The target is a DUF2489 domain-containing protein from Myxococcales.

Target sequence: MAEVPPTIRMQLCIEDVLRNRVPLFDGVERLLGISEQVPELARDRDLRKLAELLAQVEHLPIGAARAHWQREALHRVDRELMELERRHQDAVFYACRRLQDALGRLLA

Starting nanobody, numbered sequentially along the chain: QVQLVETGGGLVQAGGSLRLSCAASGNIPTIAFMGWYRQAPGKQRELVAAIFLSGTINYADSVQGRFTISRDNAKNAVYLQMNSLTPEDTAVYFCNAILYVPGSYDRYNNYWGQGTQVTVSS

The predicted pose of the binder on its target:
């Protein structure tokens, strides 16, 4: 059975972000990782914007990096992470919706 | 265990219509994606139409305006209405479903039907 195409995996990731099924920046990090397999999007402005937003939270425990933090440290910093997610949610959602349009054209 | 069953393929004259159906059976968790792919002899399998849980729909350029995908969540089914068929639409059509693994946001199970032949004569 063929592996799921990276464009479909990006769409699924975007759906999960927009429906709040994943933490905002966990979703962004995953989306950027999958996008490396889609050369047609190498210079996409919305992906660059998402990378810029992710860089602003790189000092905090997102995704797999959380496993390297003590539980007490996570408790202290998760309020800051929640505030940054709230602050950037609209920008992330905007970029994701534009990416959906671009992905729809590539799926064609 | 999940199984996908396609129905509705067959032989049709150019300009005609067919409606494909695909139903998922078994203990079905939430379906994140359902879609139709096709493969003509000697060609790679290509996406034809996709529908996501959100209702977002994508079509291949070659079928836009002629084909309509729809989904019935209660029946765990997807349909492909194919109008204005041409010989270039001749292929085996495969149903695909991608299901969430329960309790996970980053894990999926991917299922394929056995395919149904669509043949469009000139």

All structures and binding effects here are computed rather than measured, so they may be mistaken.

## Mutant 1

Q: What do F33R, Y59H, Y100W and Y108F do to the starting nanobody?

A: The calculation strongly disfavors them and finds no reliable pose. Originally, binder F33 rests on target I8, while the CDR3 tyrosines Y100 and Y108 both hydrogen-bond to target D16. Removing both hydroxyls and placing a charge beside I8 could each be costly.

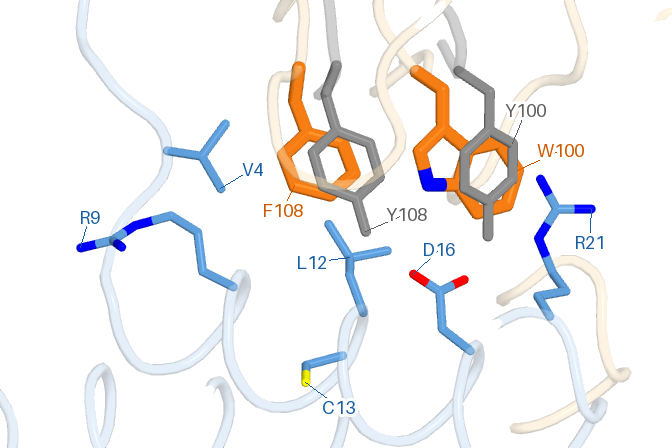
Y108F and Y100W near target L12, D16 and R21, with old side chains gray, new ones orange and target residues blue. Dashes in these pictures mark polar contacts in a single prediction; the discussion ignores those that don't recur across predictions.

## Mutant 2

Q: What about pairing Y100W with N58S in CDR2?

A: The predicted effect is strongly negative. Binder W100 still lies against target R21 but loses the tyrosine's hydrogen bond to target D16, perhaps because the larger ring fits poorly. Binder S58 gains a hydrogen bond to the backbone of target L107, while framework L47 loses contact with that leucine.

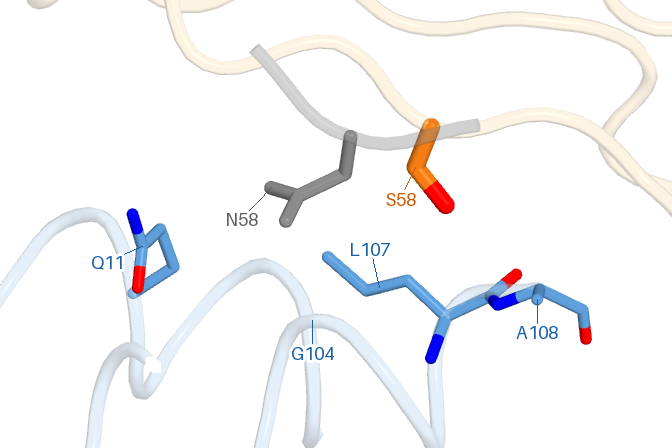
N58S with target Q11, G104, L107 and A108.

## Mutant 3

Q: How do P29S, A32R, I57K and N110E fare?

A: They are predicted to impair binding severely, leaving no dependable pose. These binder positions hardly engage the target to begin with, although A32 grazes target L12. The old contacts do not explain the loss.

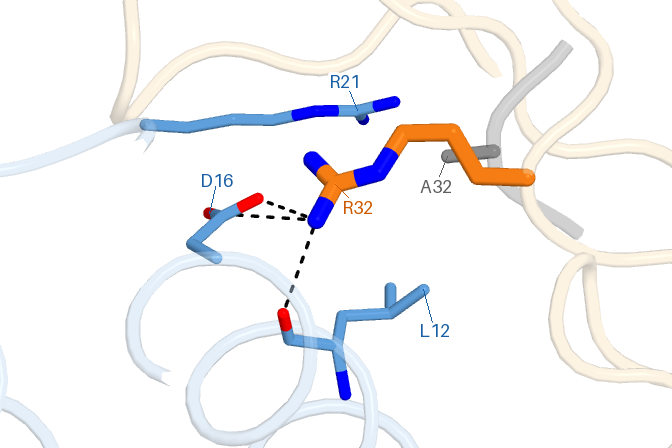
A32R with target L12, D16 and R21.

## Mutant 4

Q: What happens with F33V in CDR1 and Y105L in CDR3?

A: Predicted binding improves, and this mutant becomes the baseline. Binder position 33 switches from target I8 to L12, while framework L47 and Y37 pick up target I8 and P5. The smaller valine may let the framework approach this hydrophobic patch. Binder L105 gives up the tyrosine's contacts with target R21 and V22, so any benefit there is unexplained.

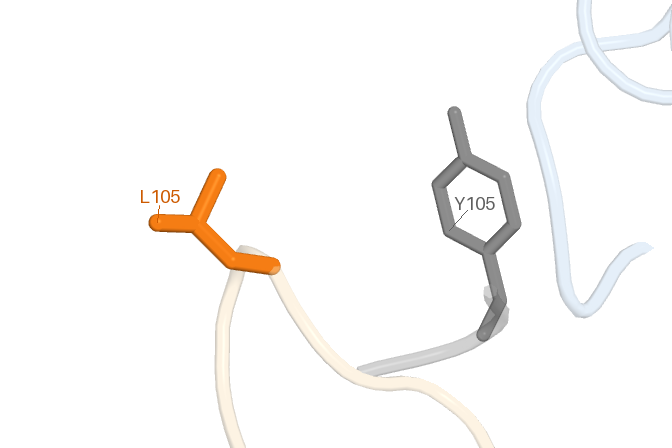
Y105L, with the old binder laid onto the new pose and no target residue near enough to draw.

## Mutant 5

Q: Does the baseline benefit from A32R, V33F, S54A and Y108F?

A: The calculation disfavors this set by a wide margin. Binder R32 forms salt bridges with target E15 and D16, but A54 and F108 lack the hydroxyls that bonded to those same acids. With binder F33 back on target I8, the recent framework contacts also disappear. Added salt bridges evidently do not guarantee a better design.

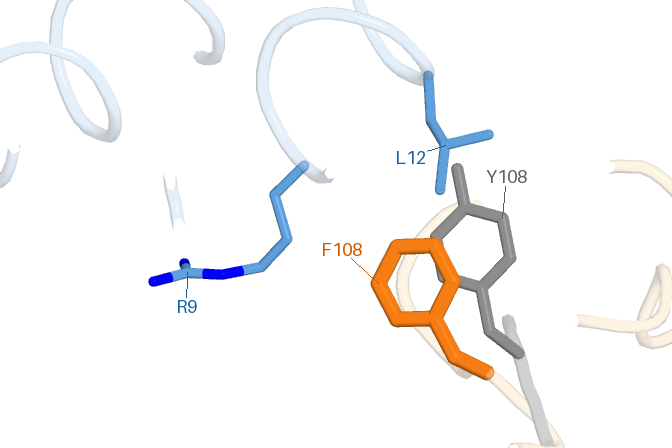
Y108F with target R9 and L12, the old binder laid onto the new pose.

## Mutant 6

Q: What comes of T56I, Y59N and Y108H?

A: The predicted effect is positive, and all three join the baseline. In CDR2, I56 trades threonine's hydrogen bond to target E15 for packing against target Q11 and Q100, whose side-chain carbons may suit a branched hydrocarbon. Binder H108, a smaller polar ring, keeps both the contact with target L12 and the hydrogen bond to D16. Binder N59 stays peripheral, while L105 and D106 gain contacts with target R21 and V22. No single mutation can be credited.

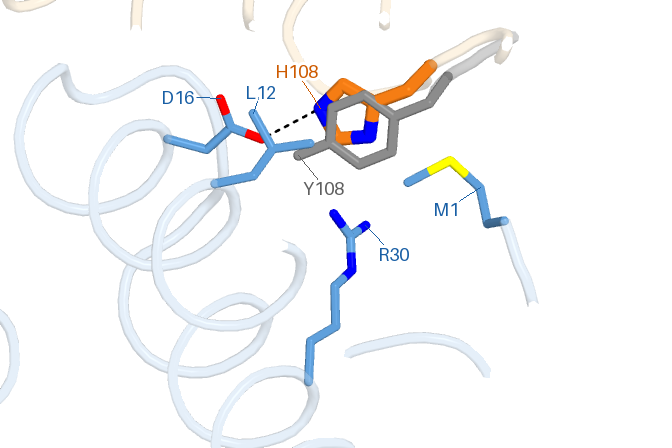
Y108H with target M1, L12, D16 and R30.

## Mutant 7

Q: What if V33F is combined with F52Y?

A: The pair is predicted to impair binding greatly, and no trustworthy pose emerges. In the baseline, CDR2 residue F52 sits among target I8, Q11, L12 and E15, with binder V33 just brushing I8 and L12. Enlarging both may crowd that patch in this setting.

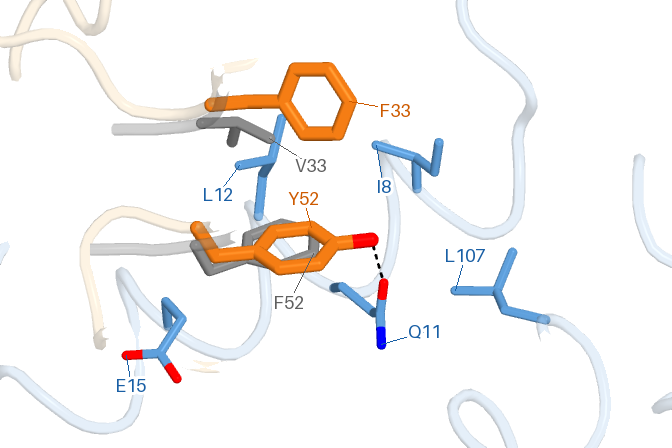
F52Y and V33F with target I8, Q11, L12, E15 and L107.

## Mutant 8

Q: How does the interface respond to S54R and D106S?

A: The predicted effect is large and negative. Binder R54 turns serine's hydrogen bond with target E15 into a salt bridge, but also brings positive charge close to target R19. In CDR3, S106 loses the aspartate's salt bridge to target R30 and most of its contact with R21 and V22. Both mutations plausibly sit badly with the target's arginines.

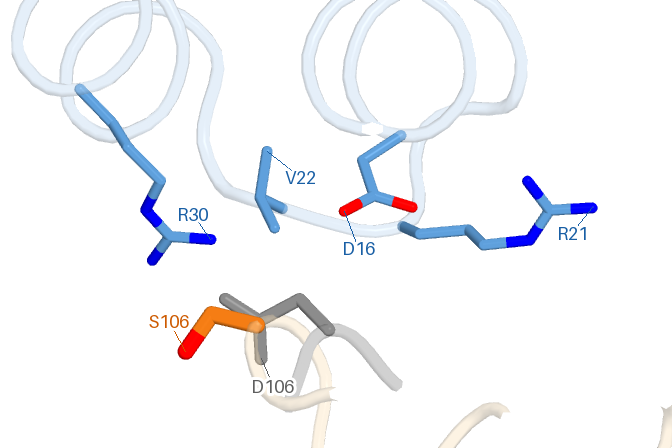
D106S with target D16, R21, V22 and R30.

## Mutant 9

Q: What do the reversions V33F and N59Y do?

A: Predicted binding is essentially unchanged, so the baseline stays. Binder F33 regains target I8 as L47 lets go of it, which looks like an even exchange, and Y59 remains at the margin. Since phenylalanine is tolerated here, F52Y or its pairing with F33 is the likelier problem in mutant 7.

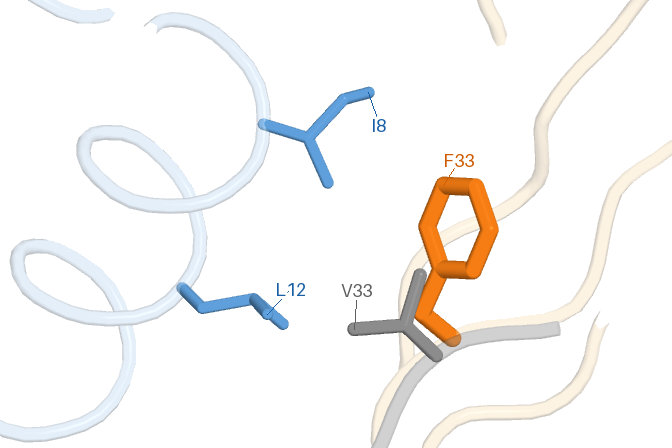
V33F with target I8 and L12.

## Mutant 10

Q: What is the effect of V33F and F52Y together with L105F?

A: The calculation strongly disfavors the trio and cannot settle on a pose. Baseline L105 touches target R21 and hydrogen-bonds to it through the backbone. Phenylalanine there does not rescue the pair from mutant 7, and its own effect is hidden.

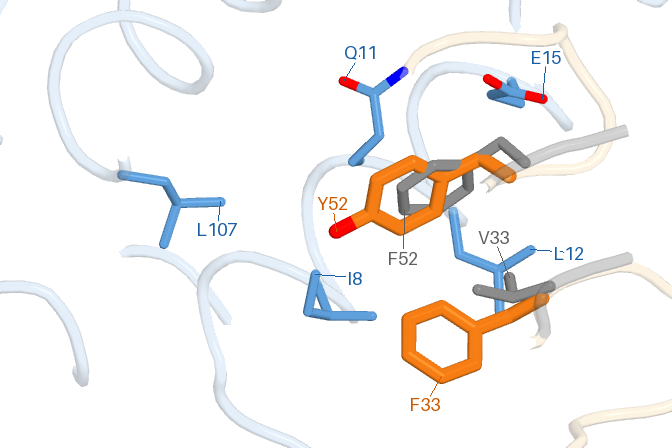
F52Y and V33F laid onto the earlier design's pose, with target I8, Q11, L12, E15 and L107.

## Mutant 11

Q: Where do F52T and Y100W lead?

A: Predicted binding is heavily impaired, with no convincing pose. Threonine is probably too small to replace the binder's F52 ring across target I8, Q11 and L12. Y100W again removes the hydroxyl that bonds to target D16.

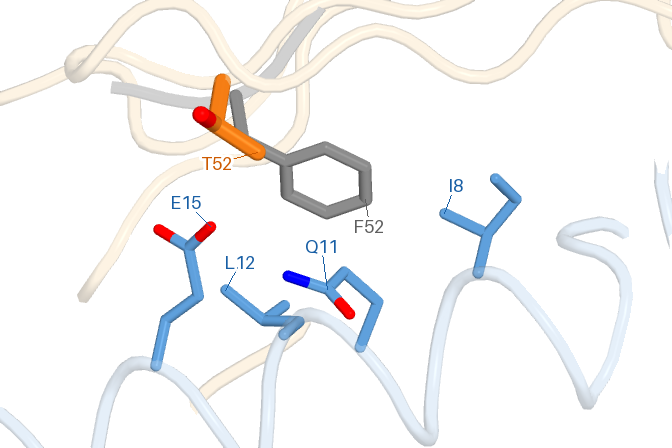
F52T laid onto the earlier design's pose, with target I8, Q11, L12 and E15.

## Mutant 12

Q: How about F52Y, Y100V and D106G?

A: These are strongly disfavored, and the calculation gives no reliable pose. Valine probably cannot span target D16 and R21 as binder Y100 does, and glycine cannot form binder D106's salt bridge to target R30. With so much removed from CDR3, the result says little about F52Y itself.

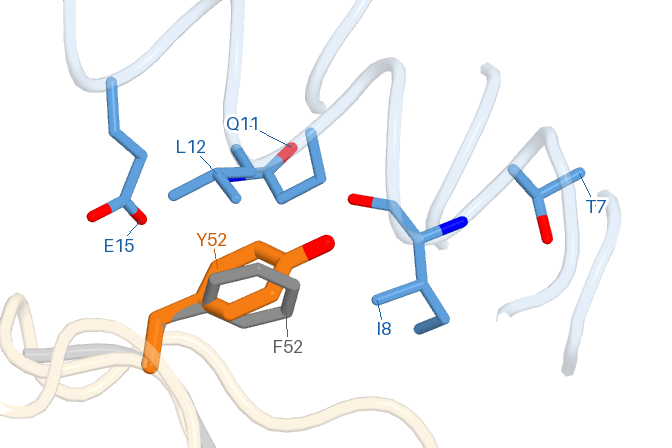
F52Y laid onto the earlier design's pose, with target T7, I8, Q11, L12 and E15.

## Mutant 13

Q: What follows from L53A, Y100H and S104G?

A: A large negative effect is predicted. Binder H100 keeps contact with target R21 but no longer reaches D16. Binder A53 and G104 lose light contacts with target R19 and R21 respectively, and L105 also releases R21. The shorter side chains may loosen this edge of the interface.

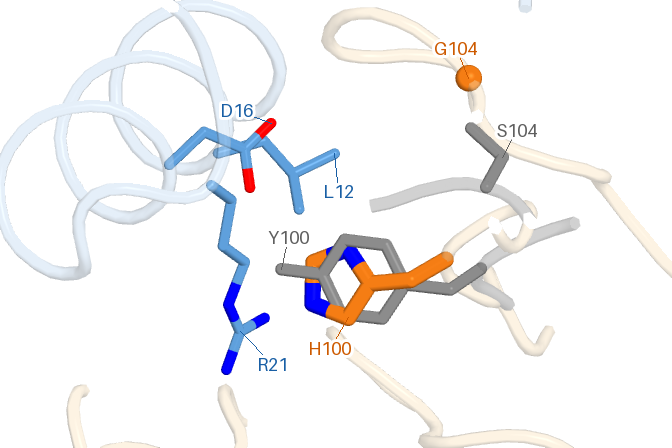
Y100H and S104G with target L12, D16 and R21.

## Mutant 14

Q: What do S54Q, I56L, I98D and S104A bring?

A: They are predicted to impair binding sharply, and the pose becomes uncertain. I98D is a natural suspect, since it puts a charge where CDR3 meets hydrophobic target M1 and V4. However, S54Q and I56L also alter side chains that touch target E15, Q11 and Q100, so the cause stays open.

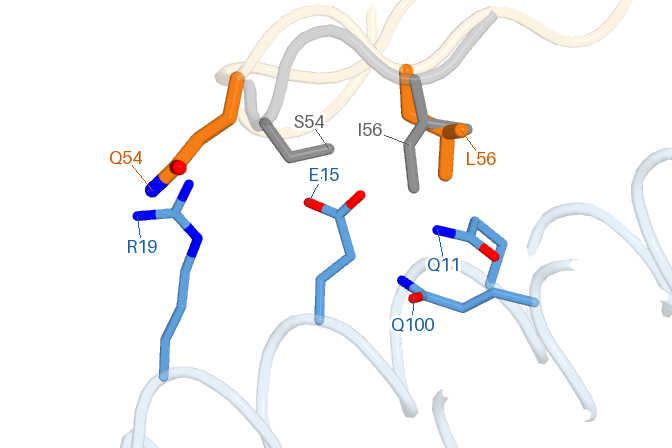
I56L and S54Q laid onto the earlier design's pose, with target Q11, E15, R19 and Q100.

## Mutant 15

Q: What happens when S54D accompanies the reversions I56T, L105Y and H108Y?

A: The calculation comes out heavily against this mutant. Binder D54 places a negative charge beside target E15, a likely repulsion, and T56 gives up most of the packing on target Q11 and Q100. The restored tyrosines add contacts, Y105 with target V22 and P23 and Y108 with target M1, but apparently cannot compensate.

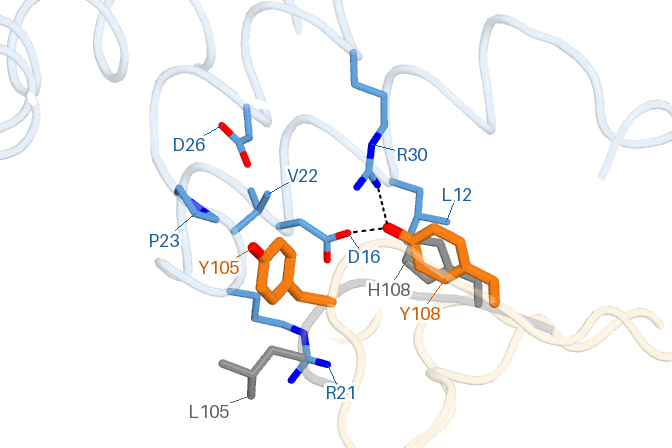
L105Y and H108Y with target L12, D16, R21, V22, P23, D26 and R30.

## Mutant 16

Q: What results from A32D, V33F, F52Y and N58S?

A: The calculation favors this combination, and all four are carried forward. The pose shifts. Binder D32 packs against target L12 and forms a salt bridge with R21, despite lying near acidic D16. Binder F33 covers target I8, and Y52 keeps I8 and Q11 while leaving L12 and E15. Binder S58 trades packing on target I8 and L107 for a hydrogen bond to the backbone of target G104. Binder L53 now contacts target E15, as S54 loses its bond there.

Mutant 7 differs only in lacking A32D and N58S, so one or both turn the prediction around, perhaps by allowing a pose that accommodates the two rings.

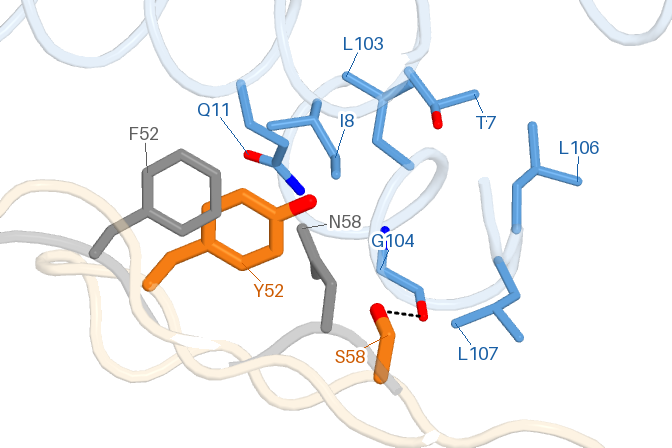
F52Y and N58S with target T7, I8, Q11, L103, G104, L106 and L107.

## The resulting design

Mutant 16 is the best overall, with a confidently modelled interface and far better predicted binding than the start. It carries A32D, F52Y, T56I, N58S, Y59N, Y105L and Y108H, with position 33 back to phenylalanine.

Final sequence: QVQLVETGGGLVQAGGSLRLSCAASGNIPTIDFMGWYRQAPGKQRELVAAIYLSGIISNADSVQGRFTISRDNAKNAVYLQMNSLTPEDTAVYFCNAILYVPGSLDRHNNYWGQGTQVTVSS

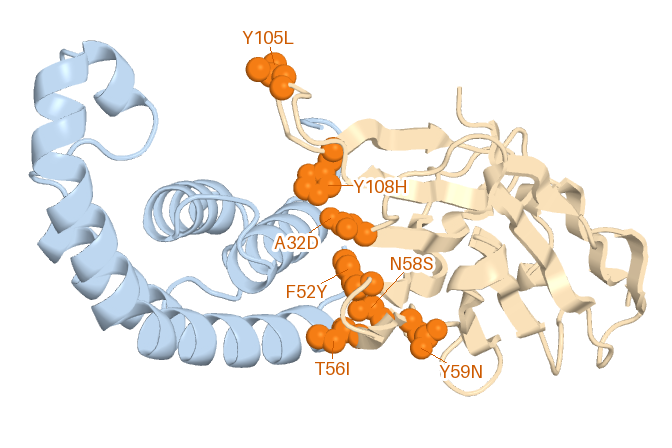
The final complex, with the target pale blue, the binder pale orange and side chains that differ from the start as orange spheres.

## What this target wants

The predictions favor nonpolar cover for the target's M1, V4, I8 and L12. Binder F33 and an aromatic ring at 52 meet I8, while I98 and H108 meet M1 and L12. Toward the target's C-terminus, the favored design places binder L47 on target L107 and A108, I56 on target Q100, and a small hydrogen-bonding serine at 58 by target G104.

Around this core, the favored design pairs binder acids with target arginines: D32 with R21, and D106 with R30. Binder Y100 and S54 are worth keeping. Every mutant replacing either is strongly disfavored, though always alongside other mutations, and their early hydrogen bonds are absent from the final pose.

The predictions argue against arginine at binder 32, either charge at 54, a charge at 98, and shrinking 52 or 106. They also favor judging mutations in combination, since F33 with Y52 is favored here only when D32 and S58 come with them.